# Mutating a nanobody against a Prochlorococcus thioredoxin domain

The starting design is a 119-residue nanobody (VHH) modelled on thioredoxin domain 2 from Prochlorococcus. All structures and binding outcomes here are computed, not measured.

Target: MKRLLITLLAFLTFPNVYSSHLNNQRKFIVTSESTKESIELAKYLKNNGVVKYSAYWCPNCLNQSELFGKQAYSELNVVECARDSLDSQTQLCIDKKIKGFPTWEINGRLILGVLSLKELSKLTGFKN

Starting nanobody: EVQLVESGGGLVQPGGSLRLSCAASGFYILFDQMSWVRQAPGKGLEWVSYILGSDDYTNYADSVKGRFTISRDNSKNTLYLQMNSLRAEDTASYYCARGSGSPYNFDVWGQGTLVTVSS

This is the structural model for those sequences.
Amino acid sequence: MKRLLITLLAFLTFPNVYSSHLNNQRKFIVTSESTKESIELAKYLKNNGVVKYSAYWCPNCLNQSELFGKQAYSELNVVECARDSLDSQTQLCIDKKIKGFPTWEINGRLILGVLSLKELSKLTGFKN
Amino acid sequence: EVQLVESGGGLVQPGGSLRLSCAASGFYILFDQMSWVRQAPGKGLEWVSYILGSDDYTNYADSVKGRFTISRDNSKNTLYLQMNSLRAEDTASYYCARGSGSPYNFDVWGQGTLVTVSS
Repeated sequence: MKRLLITLLAFLTFPNVYSSHLNNQRKFIVTSESTKESIELAKYLKNNGVVKYSAYWCPNCLNQSELFGKQAYSELNVVECARDSLDSQTQLCIDKKIKGFPTWEINGRLILGVLSLKELSKLTGFKN
Repeated sequence: EVQLVESGGGLVQPGGSLRLSCAASGFYILFDQMSWVRQAPGKGLEWVSYILGSDDYTNYADSVKGRFTISRDNSKNTLYLQMNSLRAEDTASYYCARGSGSPYNFDVWGQGTLVTVSS
């Protein structure tokens, strides 16, 4: 049996370069406002089984969320894949064979990357 | 079993380069924040660099900025540290470590690889 790793917390001169993506809840903070159209798209995506696989520390995941804005983003079905998140569903991400972030699941197909709202509408048949 | 194994350390002259590797097993580094941490002989731990789940977001301690590059290959489940323009003060044991969600907390450590920078 291999030696257990000892976690060492030390008072070293660690620069505070890590803090921008770690908050007390280990979640994104989405700051942009949604439009009526982005909210309706987000609801449509959820109702049609679309899933965003995401990690709270992922910059592209935040970029994706800001395209929707805070109100629309709250309507999406988002799976948190980061192992150290309080809301983690890492095993689901492993089972789905997620290879990067963000990843969209649409009709059983995985699509890696940030998608514009127009692209998401086209892929799913959403009409505004 | 969760494991991190470092390799690539050795003796190098000042101004030289080394590339360290860290092979992870028992978990996928894709879902974790990963760091390099070093300990000079007789000194405390010094955080060196971190990388998030993509190569696009990295950061470095001021002491190594511009000389060291952290990267990873998710398909090989392996973390790297490219160290250029090495100096005597870079002499240390280098550890890779998995983040635990709180700042500067690491819950999995490798056994370390020794880098000696000497004439």

Numbering is sequential along each chain, with no antibody scheme applied. In CDR1, the binder's Phe31 nestles among target Cys81, Thr90, Cys93, Ile94 and Phe101. Binder Asp32 and Asp107 form salt bridges with target Arg83, while CDR2 rests against target Trp57 and Pro59. Parts of the framework lie along the target's hydrophobic N-terminal stretch.

Each trial mutates the baseline, meaning the best design so far.

## Trial 1: Pro103→Val

With Pro103→Val in CDR3, predicted binding is essentially unchanged. The proline only grazes target Leu22, and valine finds no consistent partner. The pose shifts, but there seems to be little contact to lose. The baseline stays.

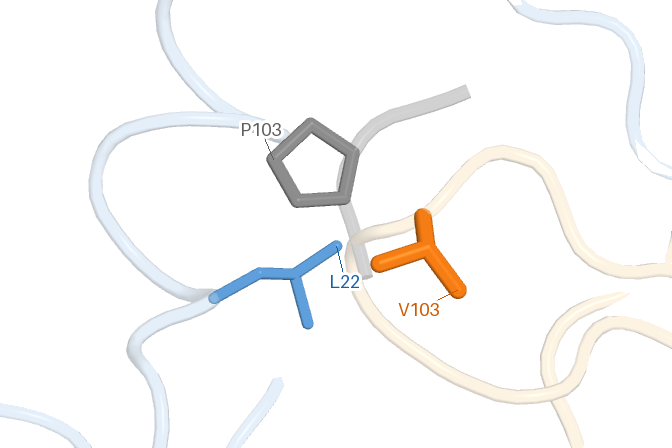
Pro103→Val near target Leu22, with the old side chain gray, the new one orange and target residues blue. Here and below, any dashes link polar atoms that lie close in one sampled model; a bond that most other predictions lack is treated as absent in the text.

## Trial 2: Phe106→Gly

Phe106→Gly in CDR3 scores below the baseline and is dropped. The ring hardly reaches target Phe14, yet its removal shifts the pose. Binder Gln33 and Tyr50 lose contact with target Tyr18, and the backbone hydrogen bond from binder Gly99 to target Arg83 breaks. Phe106 probably supports the loop's shape.

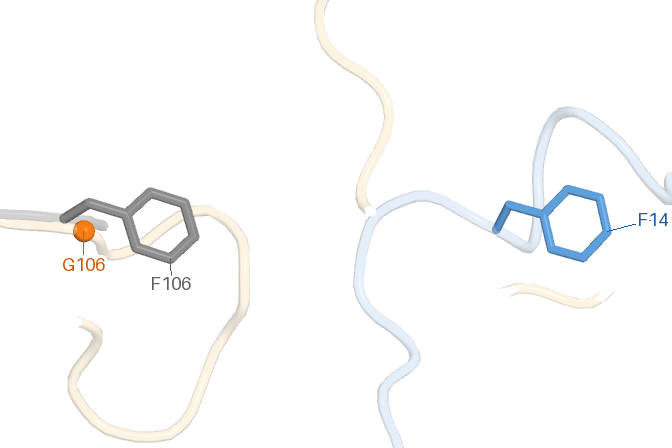
Phe106→Gly beside target Phe14.

## Trial 3: Phe31→Tyr

Phe31→Tyr in CDR1 gives a poorer predicted binder. Tyrosine keeps the same packing and adds hydrogen bonds to the backbone of target Cys93 and Ile98. However, the pose moves, and binder Gln33 loses its hydrogen bond to target Tyr18 as other contacts form. Accommodating a hydroxyl in this largely nonpolar pocket may cost more than it returns. Phe31 stays.

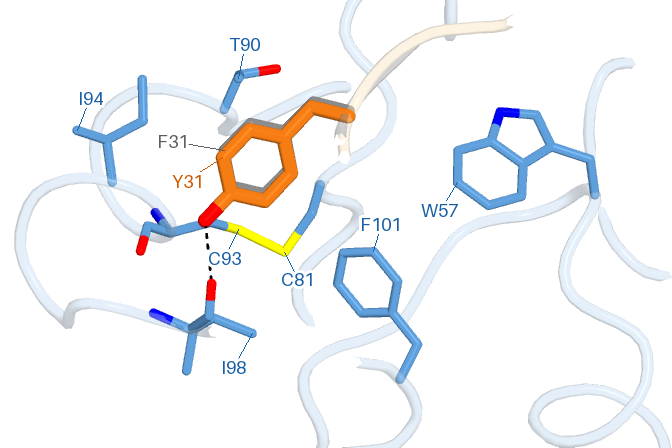
Phe31→Tyr among target Cys81, Thr90, Cys93, Ile94, Ile98 and Phe101.

## Trial 4: Tyr50→Leu

Tyr50→Leu in CDR2 improves predicted binding and becomes the baseline. Tyrosine packs against target Val17 and Tyr18, whereas leucine keeps only Tyr18. Binder Trp109 also picks up target Leu4. The smaller side chain may fit more easily, though the contacts don't clearly explain the gain.

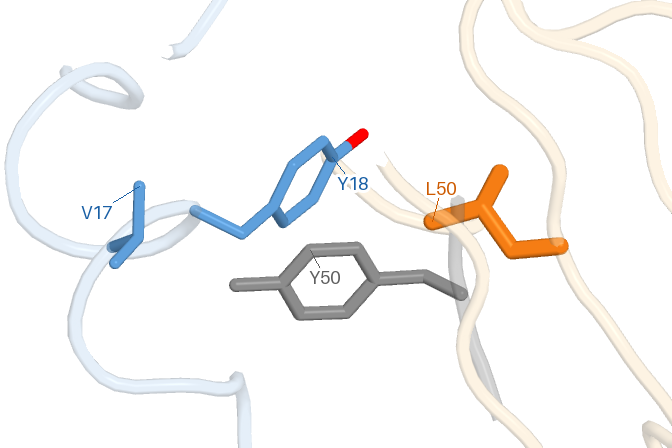
Tyr50→Leu next to target Val17 and Tyr18.

## Trial 5: Gln33→Arg and Ser100→Lys

Together, Gln33→Arg in CDR1 and Ser100→Lys in CDR3 score above the baseline, and both are carried forward. Like glutamine, arginine hydrogen-bonds to target Tyr18 and packs on Trp57. It gives up the bond to target Tyr56 but forms a salt bridge with Asp84. Position 100 stays peripheral, brushing target Arg26 and Asp84 instead of Arg83 and Asp84. The new charge pair is a plausible cause, but neither mutation is tested alone.

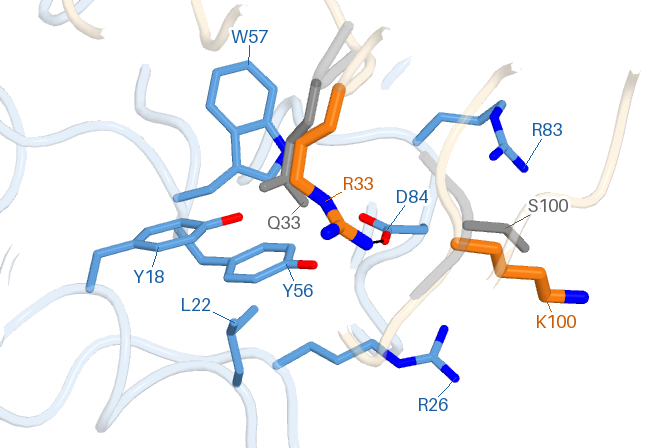
Gln33→Arg and Ser100→Lys with target Tyr18, Arg26, Tyr56, Trp57, Arg83 and Asp84.

## Trial 6: Lys100→Arg

Predicted binding is reduced by Lys100→Arg in CDR3, so lysine stays. Both are positive, but lysine only skims target Arg26 and Asp84, while arginine brings its charge close to Arg26. Repulsion is the likely penalty.

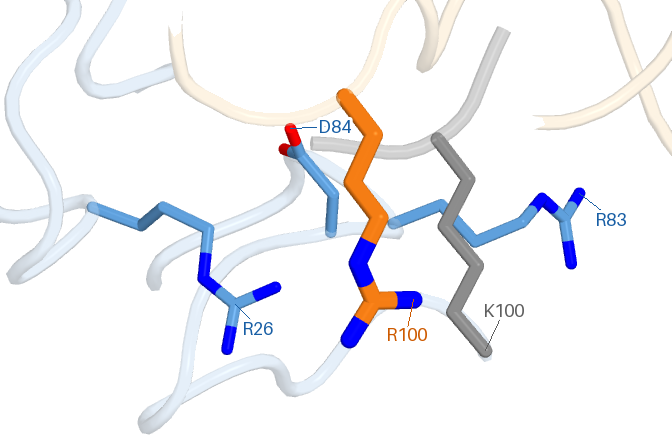
Lys100→Arg near target Arg26, Arg83 and Asp84.

## Trial 7: Tyr28→Pro and Lys100→Tyr

The variant with Tyr28→Pro in CDR1 and Lys100→Tyr in CDR3 scores below the baseline, and neither is kept. Proline still touches target Ile94, as Tyr28 does, and the new Tyr100 packs on target Asp84. Proline could strain CDR1, or the lost positive charge could matter, but the contacts leave the cause open.

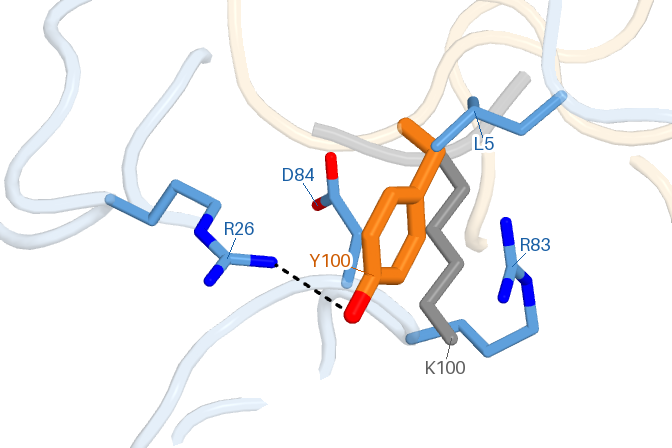
Lys100→Tyr near target Arg26, Arg83 and Asp84.

## Trial 8: Asp32→Trp and Ser54→Leu

Combining Asp32→Trp in CDR1 with Ser54→Leu in CDR2 makes a far poorer predicted binder, and the baseline stands. The variant cannot be placed reliably, so its contacts are unknown. Tryptophan cannot replace the aspartate's salt bridge to target Arg83, and leucine adds bulk where serine just reaches target Lys99, Gly100 and Phe101. Either could be responsible.

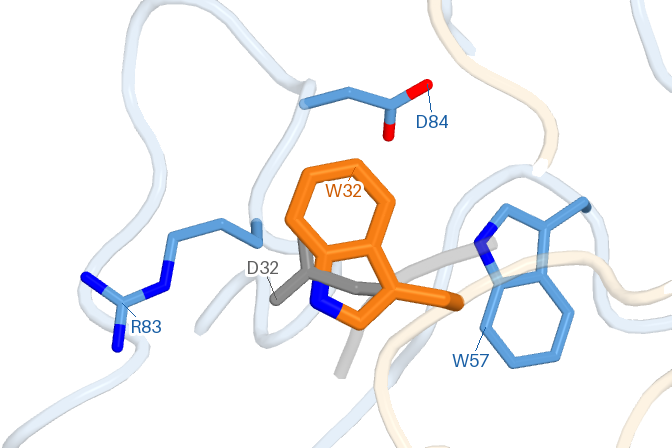
Asp32→Trp with target Trp57, Arg83 and Asp84.

## Trial 9: Leu30→Gln and Gly53→Glu

Leu30→Gln in CDR1 plus Gly53→Glu in CDR2 scores far below the baseline and is discarded. Glutamine hydrogen-bonds to the backbone of target Ile98 and Lys99 but loses leucine's packing on Phe101. Glutamate presses against target Trp57, Gly100 and Phe101, where glycine makes almost no contact. Binder Asp32 also ends up near the like-charged target Asp84. Crowding polar groups onto an aromatic surface probably contributes, though the two effects cannot be separated.

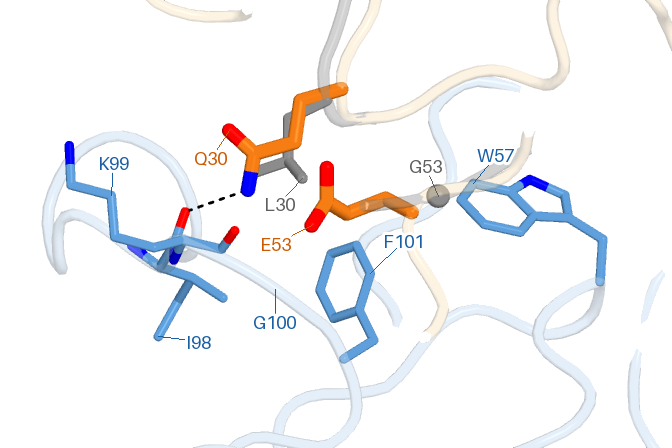
Leu30→Gln and Gly53→Glu around target Trp57, Ile98, Lys99, Gly100 and Phe101.

## Trial 10: Gly99→Ala

Gly99→Ala in CDR3 yields a better predicted binder, which becomes the baseline. Glycine by now sits only loosely against target Arg83 and Asp84, and alanine restores the backbone hydrogen bond to Arg83. The pose shifts, with binder Arg33 gaining hydrogen bonds to target Tyr56 and the backbone of His21 and Asn23. Alanine is less flexible than glycine, so it may steady the loop in a favorable shape.

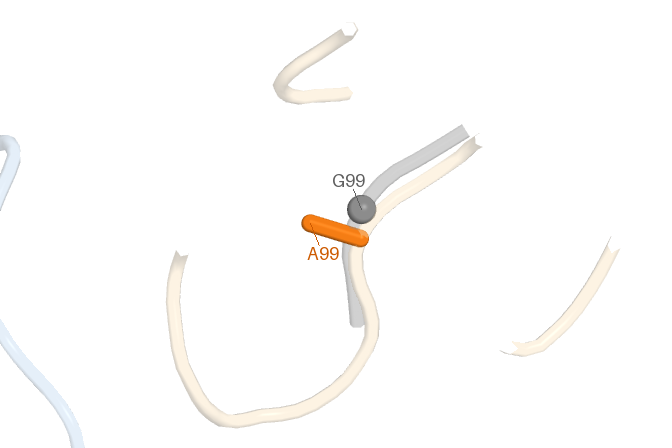
Gly99→Ala, with no target residue close enough to be drawn.

## Trial 11: Gly101→Thr

Gly101→Thr in CDR3 reduces predicted binding and is not retained. Threonine packs on target Arg26, but the glycine's backbone hydrogen bond to target Asp84 disappears. That bond may be worth more than the added packing.

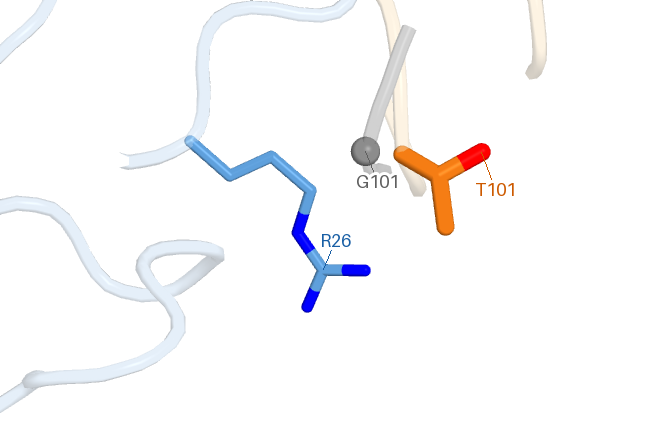
Gly101→Thr beside target Arg26, with the old binder laid onto the new pose.

## Trial 12: Arg33→Tyr and Ser54→Lys

With Arg33→Tyr in CDR1 and Ser54→Lys in CDR2, predicted binding is greatly reduced, so the baseline holds. No trustworthy pose emerges. Tyrosine cannot reproduce arginine's salt bridge to target Asp84 and is unlikely to match its hydrogen bonds. Ser54 now fits against target Gly100 and Phe101, bonding to the latter's backbone, and lysine may be too long there. The blame cannot be assigned to either alone.

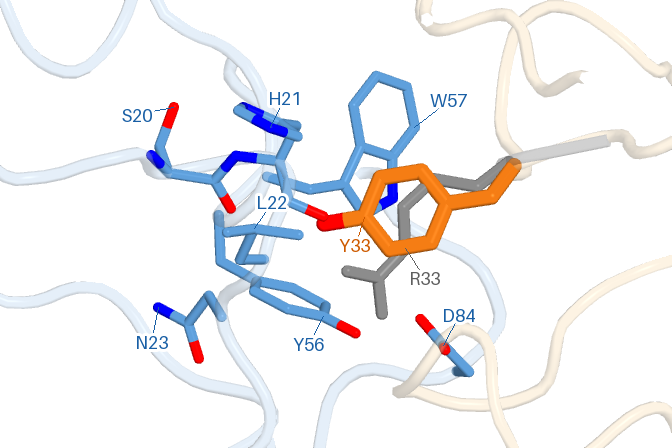
Arg33→Tyr laid onto the earlier design's pose, near target His21, Asn23, Tyr56, Trp57 and Asp84.

## Trial 13: Asp32→Ile and Ser54→Gly

Asp32→Ile in CDR1, paired with Ser54→Gly in CDR2, scores far below the baseline and is set aside. Again the binder's placement is uncertain. The pair removes both the charge that engages target Arg83 and the side chain resting on target Gly100 and Phe101. Extra bulk at 54 cannot explain this result. Losing Asp32 is a common thread with trial 8, but both trials also replace Ser54.

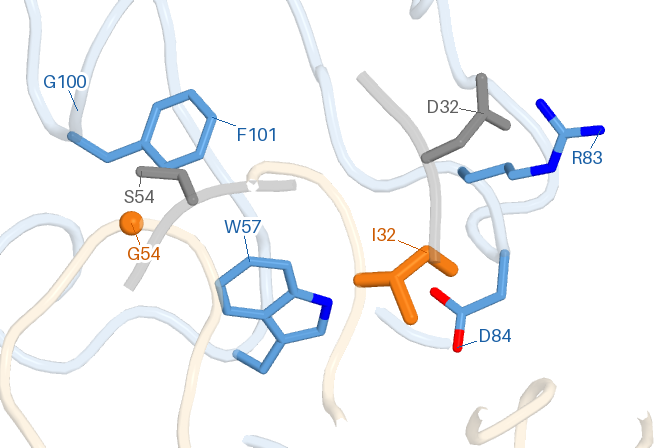
Asp32→Ile and Ser54→Gly with target Trp57, Arg83, Asp84, Gly100 and Phe101.

## Trial 14: Lys100→Tyr and Gly101→Val

The CDR3 pair Lys100→Tyr and Gly101→Val scores about level with the baseline, which remains in place. Tyrosine packs on target Asp84, which lysine only brushes. Valine touches target Arg26, as threonine does in trial 11, but preserves the backbone hydrogen bond to Asp84. This suggests that the bond matters more than having glycine itself. It also hints that proline is the problem in trial 7, although the backgrounds differ.

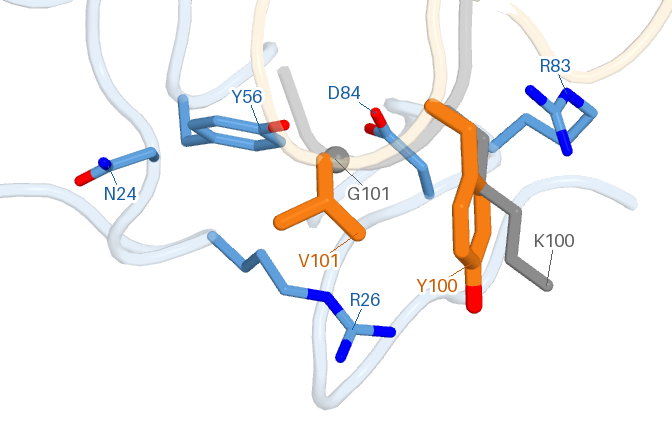
Lys100→Tyr and Gly101→Val near target Asn24, Arg26, Tyr56, Arg83 and Asp84.

## Trial 15: Arg33→Ile and Asp55→Asn

Arg33→Ile in CDR1 with Asp55→Asn in CDR2 is a much poorer predicted binder, and neither is adopted. Isoleucine packs on target Tyr18 and Trp57 but loses arginine's hydrogen bonds and salt bridge. Asparagine keeps the contact with target Pro59 while losing aspartate's hydrogen bonds to Asn60. The pose shifts, and binder Leu52 and Tyr57 leave target His21. Polar losses at both sites may contribute.

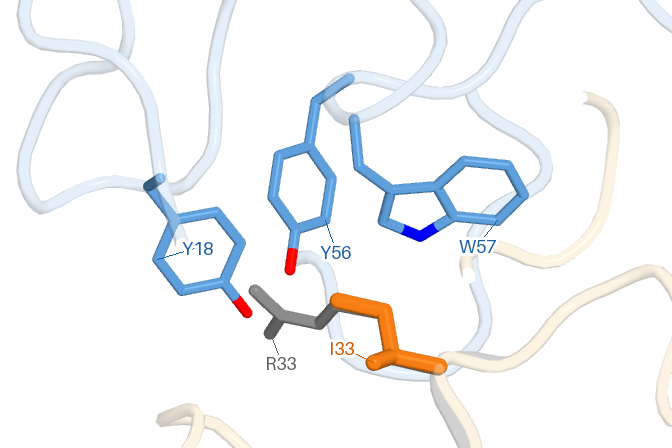
Arg33→Ile near target Tyr18, Tyr56 and Trp57, with the old binder laid onto the new pose.

## The resulting design

The best design comes from trial 10 and carries Gln33→Arg, Tyr50→Leu, Gly99→Ala and Ser100→Lys. It is a far better predicted binder than the start, with a confidently modelled interface. The early framework contacts with the target's N-terminal stretch are gone, and CDR2 and CDR3 now engage target His21 and Leu22.

Final nanobody: EVQLVESGGGLVQPGGSLRLSCAASGFYILFDRMSWVRQAPGKGLEWVSLILGSDDYTNYADSVKGRFTISRDNSKNTLYLQMNSLRAEDTASYYCARAKGSPYNFDVWGQGTLVTVSS

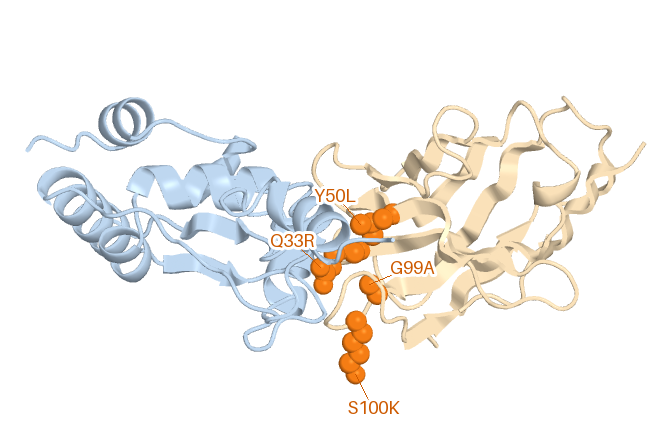
The whole final complex, with the target pale blue, the binder pale orange and side chains that differ from the start as orange spheres.

## What this target wants

The predictions favor complementary charges around target Arg83 and Asp84. Binder Asp32 and Asp107 pair with the former, and Arg33 pairs with the latter while hydrogen-bonding to nearby groups. The CDR3 backbone at 99 and 101 grips the same target residues, with alanine preferred over glycine at 99.

They also favor phenylalanine at binder position 31, in the pocket by target Cys93 and Ile94, with nonpolar Leu30 alongside. In CDR2, the best design has leucine at 50, small residues at 53 and 54, and aspartate at 55 facing target Asn60. The evidence for positions 30, 32, 33 and 53–55 comes only from paired mutations, so those preferences are tentative.

Avoid a hydroxyl on the ring at 31, arginine at 100 near target Arg26, glycine in place of Phe106, and changes at 101 that break its backbone bond. Extra hydrogen bonds or packing do not by themselves guarantee better predicted binding.